The surface this nanobody covers on the RNA-binding protein KhpA is almost entirely helical. Two stretches of the target chain form a patch of leucine, methionine, valine and alanine side chains, mixed with small polar residues, a tyrosine and several charged groups.

Target sequence: MKELLETMITPLIKYPEYLNIDVKEEPDKAVYHVIVHQDDVGRVIGKNGRVAKSIRTVVYAANRDKTRKVYVDIM

Starting nanobody: QLQLVESGGGLVQAGGSMRLSCAASGSIKDYVMGWHRQAPGKQRELVAAIFGGLTAYDDSVKGRFTISRDNTKNTVYLQMNSLKVEDTAVYYCARYELENNVVEFYWGQGTQVTVSS

A model of the two together, with the target as the first chain:
Amino acid sequence: MKELLETMITPLIKYPEYLNIDVKEEPDKAVYHVIVHQDDVGRVIGKNGRVAKSIRTVVYAANRDKTRKVYVDIM
Amino acid sequence: QLQLVESGGGLVQAGGSMRLSCAASGSIKDYVMGWHRQAPGKQRELVAAIFGGLTAYDDSVKGRFTISRDNTKNTVYLQMNSLKVEDTAVYYCARYELENNVVEFYWGQGTQVTVSS
């Protein structure tokens, strides 16, 4: 999952050295905290949040464990 | 009533190439589209996805597979290069719909890809 997020986000950003994905796992959920350079936040969110929605759609489609909800938080 | 019809599968030798097509009966322009695969005894797994200029790949196919689309033909493609025996599976095209952190899928019928050594 983390590698999938890196694959989608890296081509969108100018400062890939600042990309950090931290995962917080709990029994009923996993939260992926995506941190990018502040100048890259707009590229990852996109106009009207369309890029972020697409990223979430792919991540949720890739989630095989239906007993745990997956969340993507972009900072 | 969306219909997705995959084509282009078959038998190929390891190291070879193959292109899959997915023809949609309706517009795909505003949707996330994807390819998944299911090997015998395994669950269906994401291979690649596309929305606008955004693409995503599973690590096992990165650098070997390329997803693309033609919105005027309502068709999604998967170019598969440097094929391995491990790529043997039924490949499914999907249109995704995200609602409340749950993805709903519209699936095609699947096309078999068999990679022989």
């Amino acid at each position: 999952m983390k590698e999938l997020l890196e694959t989608m986000i890296t081509p969108l950003i100018k400062y890939p050295e600042y990309l950090n994905i931290d995962v917080k796992e709990e029994p009923d959920k996993a939260v992926y905290h995506v941190i990018v350079h502040q100048d890259d936040v707009g590229r990852v969110i996109g106009k009207n949040g369309r890029v972020a929605k697409s990223i979430r759609t792919v991540v949720y489609a890739a989630n095989r464990d239906k007993t745990r909800k997956v969340y993507v938080d972009i900072m | 009533q969306l219909q997705l019809v995959e084509s282009g599968g078959g038998l190929v030798q390891a190291g070879g190439s193959m292109r899959l097509s997915c023809a949609a009966s309706g517009s795909i322009k505003d949707y996330v589209m994807g390819w998944h695969r299911q090997a015998p005894g395994k669950q269906r797994e994401l291979v690649a996805a596309i929305f606008g200029g955004l693409t995503a790949y599973d690590d096992s196919v990165k650098g070997r597979f390329t997803i693309s689309r033609d919105n005027t033909k309502n068709t999604v493609y998967l170019q598969m290069n440097s094929l391995k025996v491990e790529d043997t599976a039924v490949y499914y095209c999907a249109r995704y719909e995200l609602e409340n952190n749950v993805v709903e899928f519209y699936w095609g019928q699947g096309t078999q890809v068999t990679v022989s050594s």

All structures and binding effects here are computed by a model, not measured. Residues are numbered sequentially along each chain, without an antibody numbering scheme. Every substitution is in the nanobody, and each mutant is compared with the baseline, the best design so far.

Q: In CDR3, Val103 rests against the target's Tyr60 and Ala61. Does the valine 103 to alanine mutant gain or lose affinity?

A: It loses predicted affinity, and the baseline stays. The model cannot place this mutant reliably, but alanine may be too short to cover the same surface.

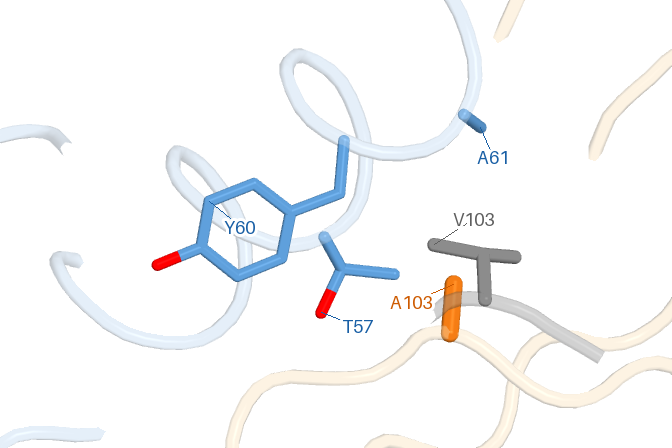
Valine 103 to alanine near Thr57, Tyr60 and Ala61, with the old side chain gray, the new one orange and target residues blue. Dashes in these pictures mark polar contacts in a single prediction; the discussion ignores those that don't recur across predictions.

Q: Phe105, also in CDR3, touches the target's Ala61. What is the effect of phenylalanine 105 to tryptophan?

A: Predicted affinity decreases. No dependable structure emerges, so it is only a guess that the double ring is too bulky.

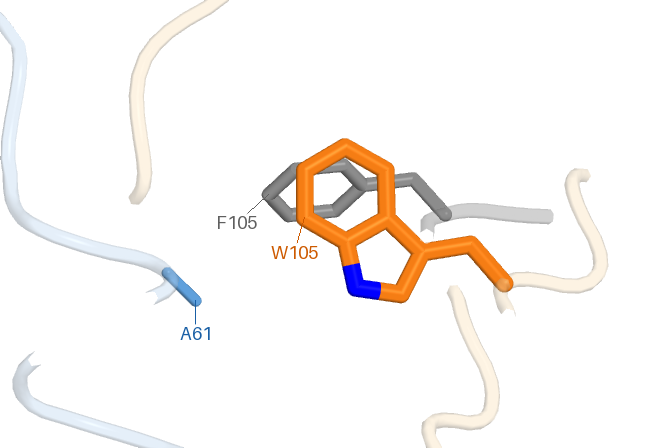
Phenylalanine 105 to tryptophan, beside the target's Ala61.

Q: At that same contact with Ala61, what does phenylalanine 105 to tyrosine do to affinity?

A: It raises it in the prediction, and this mutant becomes the baseline. Tyr105 still touches Ala61, while the binder's Val103 loses that contact and its Asp59 stops resting on the target's Glu3. Tyrosine keeps the single ring and adds a hydroxyl that might suit a partly exposed site, though the contacts do not explain the gain.

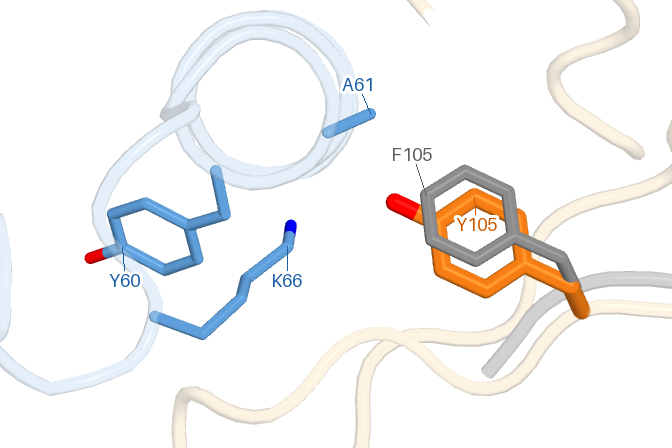
Phenylalanine 105 to tyrosine, with the target's Tyr60, Ala61 and Lys66.

Q: Ala56 in CDR2 sits against the target's Met8. Does the alanine 56 to methionine mutant bind more tightly than the baseline?

A: No, it is predicted to bind far less tightly. Its placement is uncertain, but a long side chain probably lacks room where a methyl group already reaches the target.

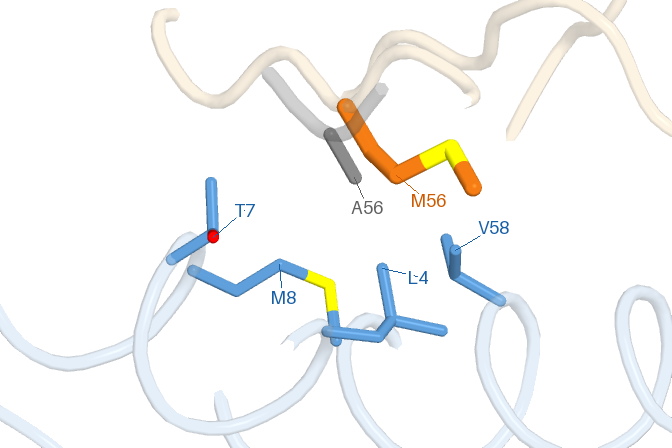
Alanine 56 to methionine, with the target's Leu4, Thr7, Met8 and Val58.

Q: Leu98 in CDR3 lies across the target's Lys53, Thr57 and Tyr60. Is affinity gained or lost with leucine 98 to valine?

A: A great deal of predicted affinity is lost, and the model settles on no clear binding arrangement. Valine is shorter and branches next to the backbone, so it may fail to span these turns of helix.

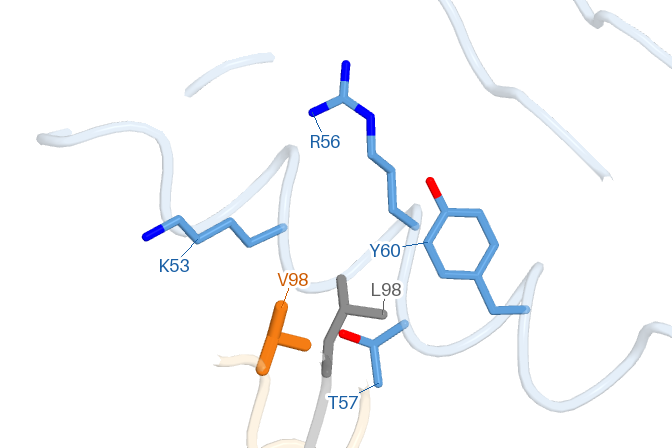
Leucine 98 to valine, with the target's Lys53, Arg56, Thr57 and Tyr60.

Q: Asn101 in CDR3 meets the target's Tyr60 and Tyr71. How does asparagine 101 to glycine affect affinity?

A: Computed affinity decreases sharply. Gly101 only grazes Tyr60. Removing the side chain gives up packing against the tyrosines, and glycine may also loosen the loop.

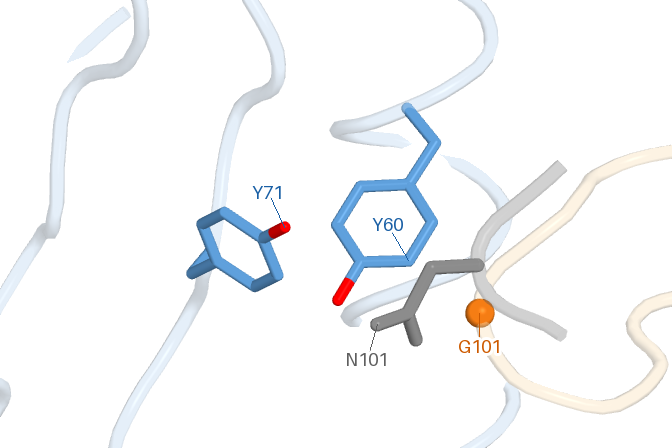
Asparagine 101 to glycine, beside the target's Tyr60 and Tyr71.

Q: Phe51 in CDR2 leans on the target's Ser54. What does phenylalanine 51 to leucine do to affinity?

A: It lowers predicted affinity greatly. There is no trustworthy bound structure to inspect, but the result suggests that hydrophobic character alone cannot replace the broad, flat ring.

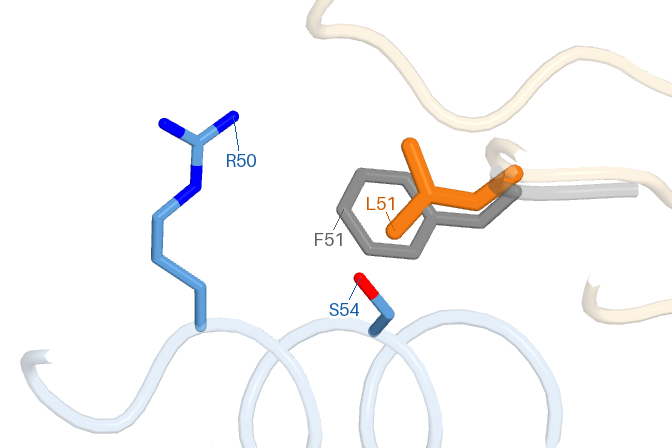
Phenylalanine 51 to leucine, near the target's Arg50 and Ser54.

Q: The baseline's Tyr105 contacts the target's Ala61. Does tyrosine 105 to proline make binding tighter?

A: No, modelled binding is much weaker. Pro105 makes no lasting contact with the target. The binder's Lys62 also loses a hydrogen bond to the target's Thr7, and its Asn101 comes away from the target's Tyr60. Proline removes the aromatic ring and constrains the backbone, which may shift how the whole nanobody sits.

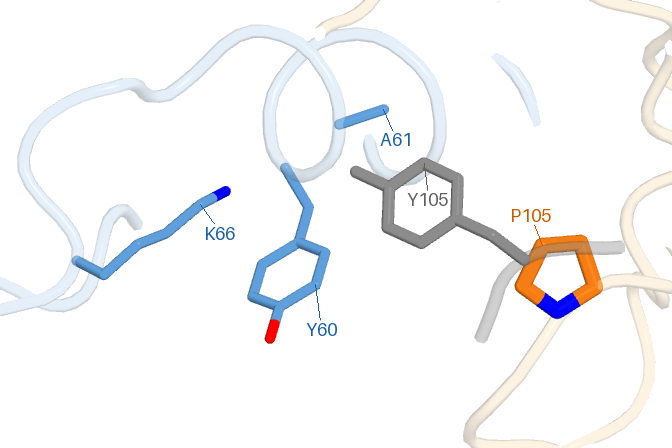
Tyrosine 105 to proline, with the target's Tyr60, Ala61 and Lys66.

Q: The binder's Ala56 presents a methyl group to the target's Met8. Does the alanine 56 to glycine mutant gain or lose affinity?

A: It loses affinity in the model. Gly56 just brushes the target's Leu4, Thr7 and Met8, while the binder's Asp59 regains contact with the target's Glu3. With methionine also disfavored, this looks like a space sized for alanine.

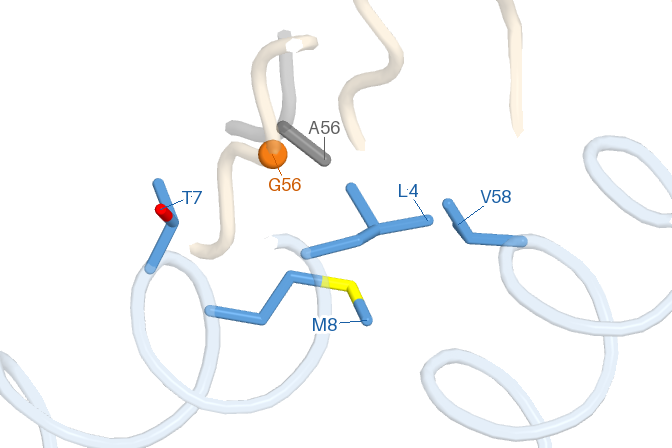
Alanine 56 to glycine, with the target's Leu4, Thr7, Met8 and Val58.

Q: Returning to the binder's Leu98, against the target's Lys53, Thr57 and Tyr60, what is the effect of leucine 98 to histidine?

A: Predicted affinity decreases steeply, and the complex cannot be modelled with confidence. A rigid, polar ring is probably a poor match for the surface that leucine covers.

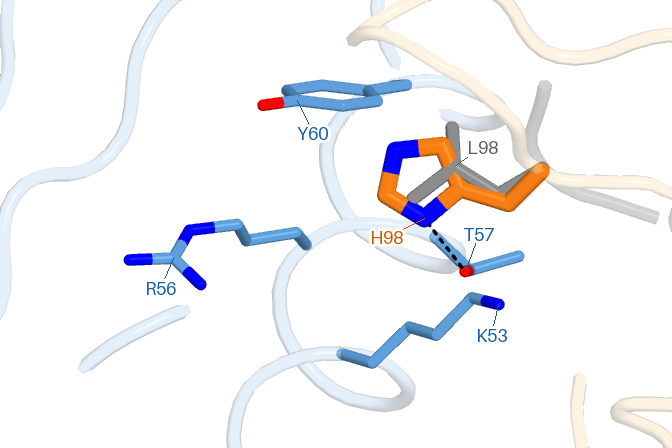
Leucine 98 to histidine, with the target's Lys53, Arg56, Thr57 and Tyr60.

Q: Asp30 in CDR1 forms a salt bridge with the target's Arg50. What does aspartate 30 to tyrosine do to affinity?

A: It lowers the computed affinity. A backbone hydrogen bond to Arg50 replaces the salt bridge, and apparently does not make up for the lost attraction between opposite charges.

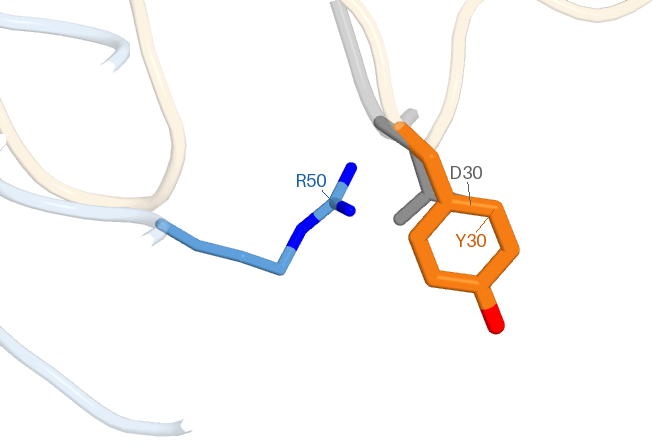
Aspartate 30 to tyrosine, beside the target's Arg50.

Q: Next door in CDR1, Tyr31 has no consistent contact with the target. Does the tyrosine 31 to glycine mutant bind more tightly?

A: No, it is predicted to bind about as tightly, and the baseline keeps its tyrosine. Gly31 does not engage the target either, which probably explains why losing a whole ring matters so little.

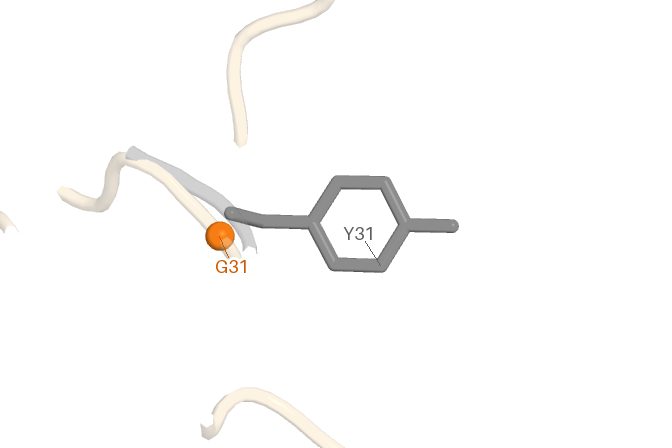
Tyrosine 31 to glycine, with no target residue close enough to be drawn.

Q: The binder's Leu98 offers only hydrocarbon to the target's Lys53, Thr57 and Tyr60. Is affinity gained or lost with leucine 98 to threonine?

A: Predicted affinity is lost. Thr98 keeps the Tyr60 contact and forms a hydrogen bond to Thr57, but no longer reaches Lys53. That bond may be why threonine costs less than the similarly shaped valine, although neither has leucine's reach.

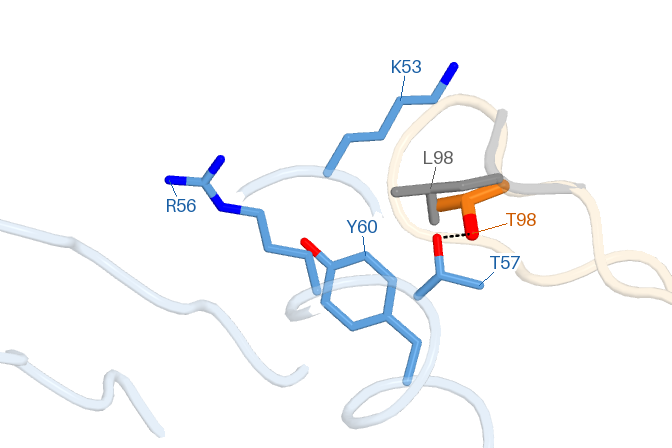
Leucine 98 to threonine, with the target's Lys53, Arg56, Thr57 and Tyr60.

Q: Tyr96 in CDR3 covers the target's Thr57 and Ala61. How does tyrosine 96 to leucine affect affinity?

A: Predicted affinity increases, and Leu96 joins Tyr105 in the baseline. Leu96 touches only Thr57. The target's Ala61 now meets the binder's Leu46 and Val103 and parts from its Tyr105, while the binder's Leu54 reaches the target's Pro11. The smaller side chain may let the surrounding surfaces settle together.

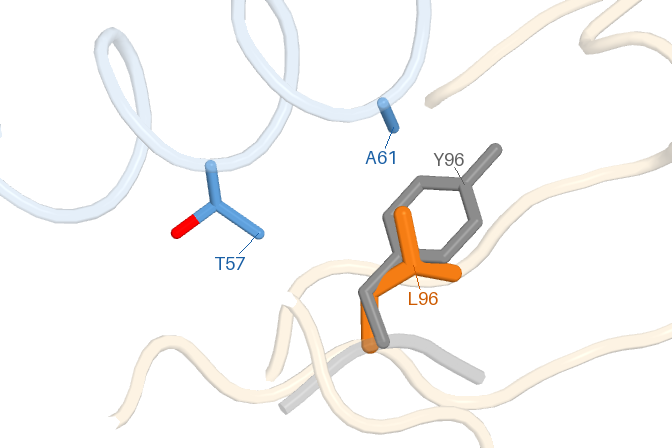
Tyrosine 96 to leucine, beside the target's Thr57 and Ala61.

Q: In this baseline, Leu98 contacts the target's Lys53, Arg56 and Tyr60. What does leucine 98 to isoleucine do to affinity?

A: It lowers it in the prediction. Ile98 keeps those partners and adds the target's Thr57, so the contacts do not account for the loss. Branching next to the backbone, as in valine and threonine, may fit less comfortably here.

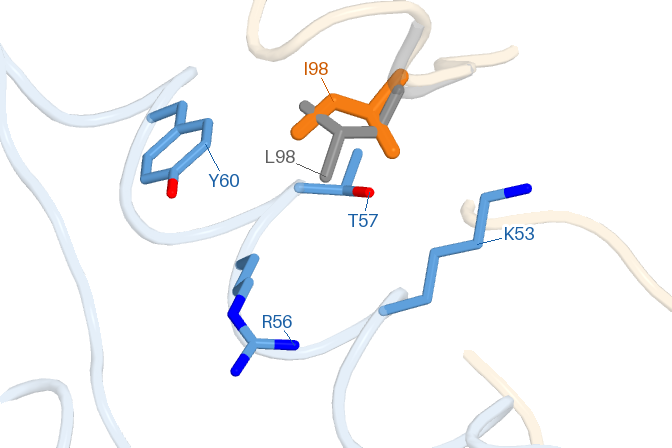
Leucine 98 to isoleucine, with the target's Lys53, Arg56, Thr57 and Tyr60.

Q: Leu54 in CDR2 lies against the target's Pro11 and Leu12. Does the leucine 54 to isoleucine mutant bind more tightly than the baseline?

A: Yes, it is predicted to bind more tightly, and the substitution is carried forward. Ile54 keeps both contacts and adds the target's Met8. Its shape seems to suit this hydrophobic patch, so the same swap can have opposite effects at different sites.

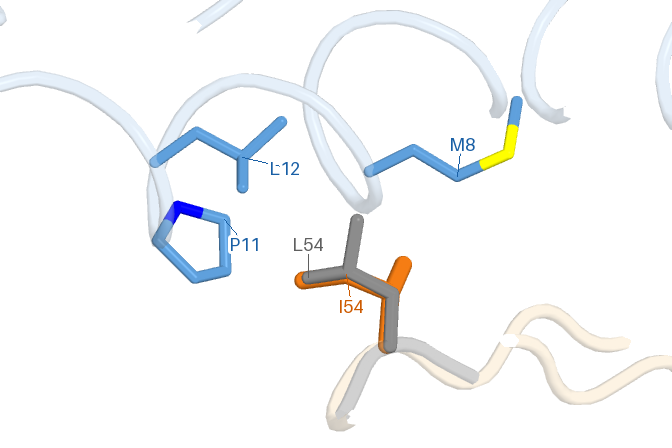
Leucine 54 to isoleucine, with the target's Met8, Pro11 and Leu12.

Q: The binder's Phe51 now nestles among the target's Met8, Ser54, Ile55 and Val58. Does the phenylalanine 51 to glutamine mutant gain or lose affinity?

A: It loses predicted affinity. Gln51 retains only Ser54, and the binder's Ile54 trades the target's Pro11 for Ile55. A polar amide probably cannot reproduce the ring's nonpolar packing, and the earlier leucine result suggests that shape matters too.

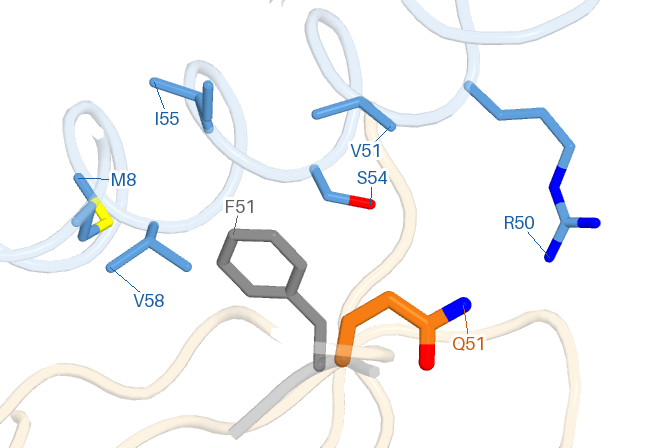
Phenylalanine 51 to glutamine, with target residues including Met8, Ser54, Ile55 and Val58.

The best design of the series combines leucine 54 to isoleucine, tyrosine 96 to leucine and phenylalanine 105 to tyrosine. Its predicted binding is far better than that of the starting nanobody, and its interface is modelled with confidence.

Final nanobody: QLQLVESGGGLVQAGGSMRLSCAASGSIKDYVMGWHRQAPGKQRELVAAIFGGITAYDDSVKGRFTISRDNTKNTVYLQMNSLKVEDTAVYYCARLELENNVVEYYWGQGTQVTVSS

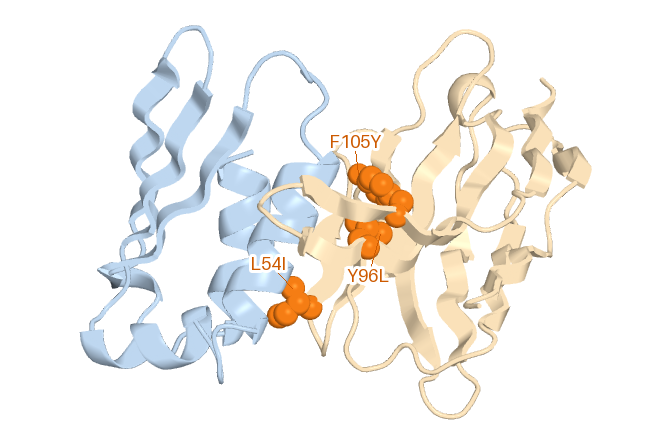
The final complex, with the target pale blue, the nanobody pale orange and the side chains that differ from the start as orange spheres.

Against KhpA, the predictions favor closely fitted, mostly hydrophobic side chains. In CDR2, that means an aromatic ring at 51, isoleucine at 54 and a small alanine at 56, all gathered around the target's Met8. In CDR3, it means leucines at 96 and 98, asparagine at 101 and valine at 103, following the target helix from Lys53 to Ala61. Tyrosine is the preferred residue among those tried at 105, although it has no steady target contact in the final model. Aspartate at 30 is favored over tyrosine, probably because it can pair with the target's Arg50.

The predictions argue against enlarging or removing the side chain at binder position 56, trimming 101 or 103, giving up the ring at 51, and placing tryptophan or proline at 105. Position 98 is especially selective: shorter, more polar and differently branched replacements all fall short of leucine.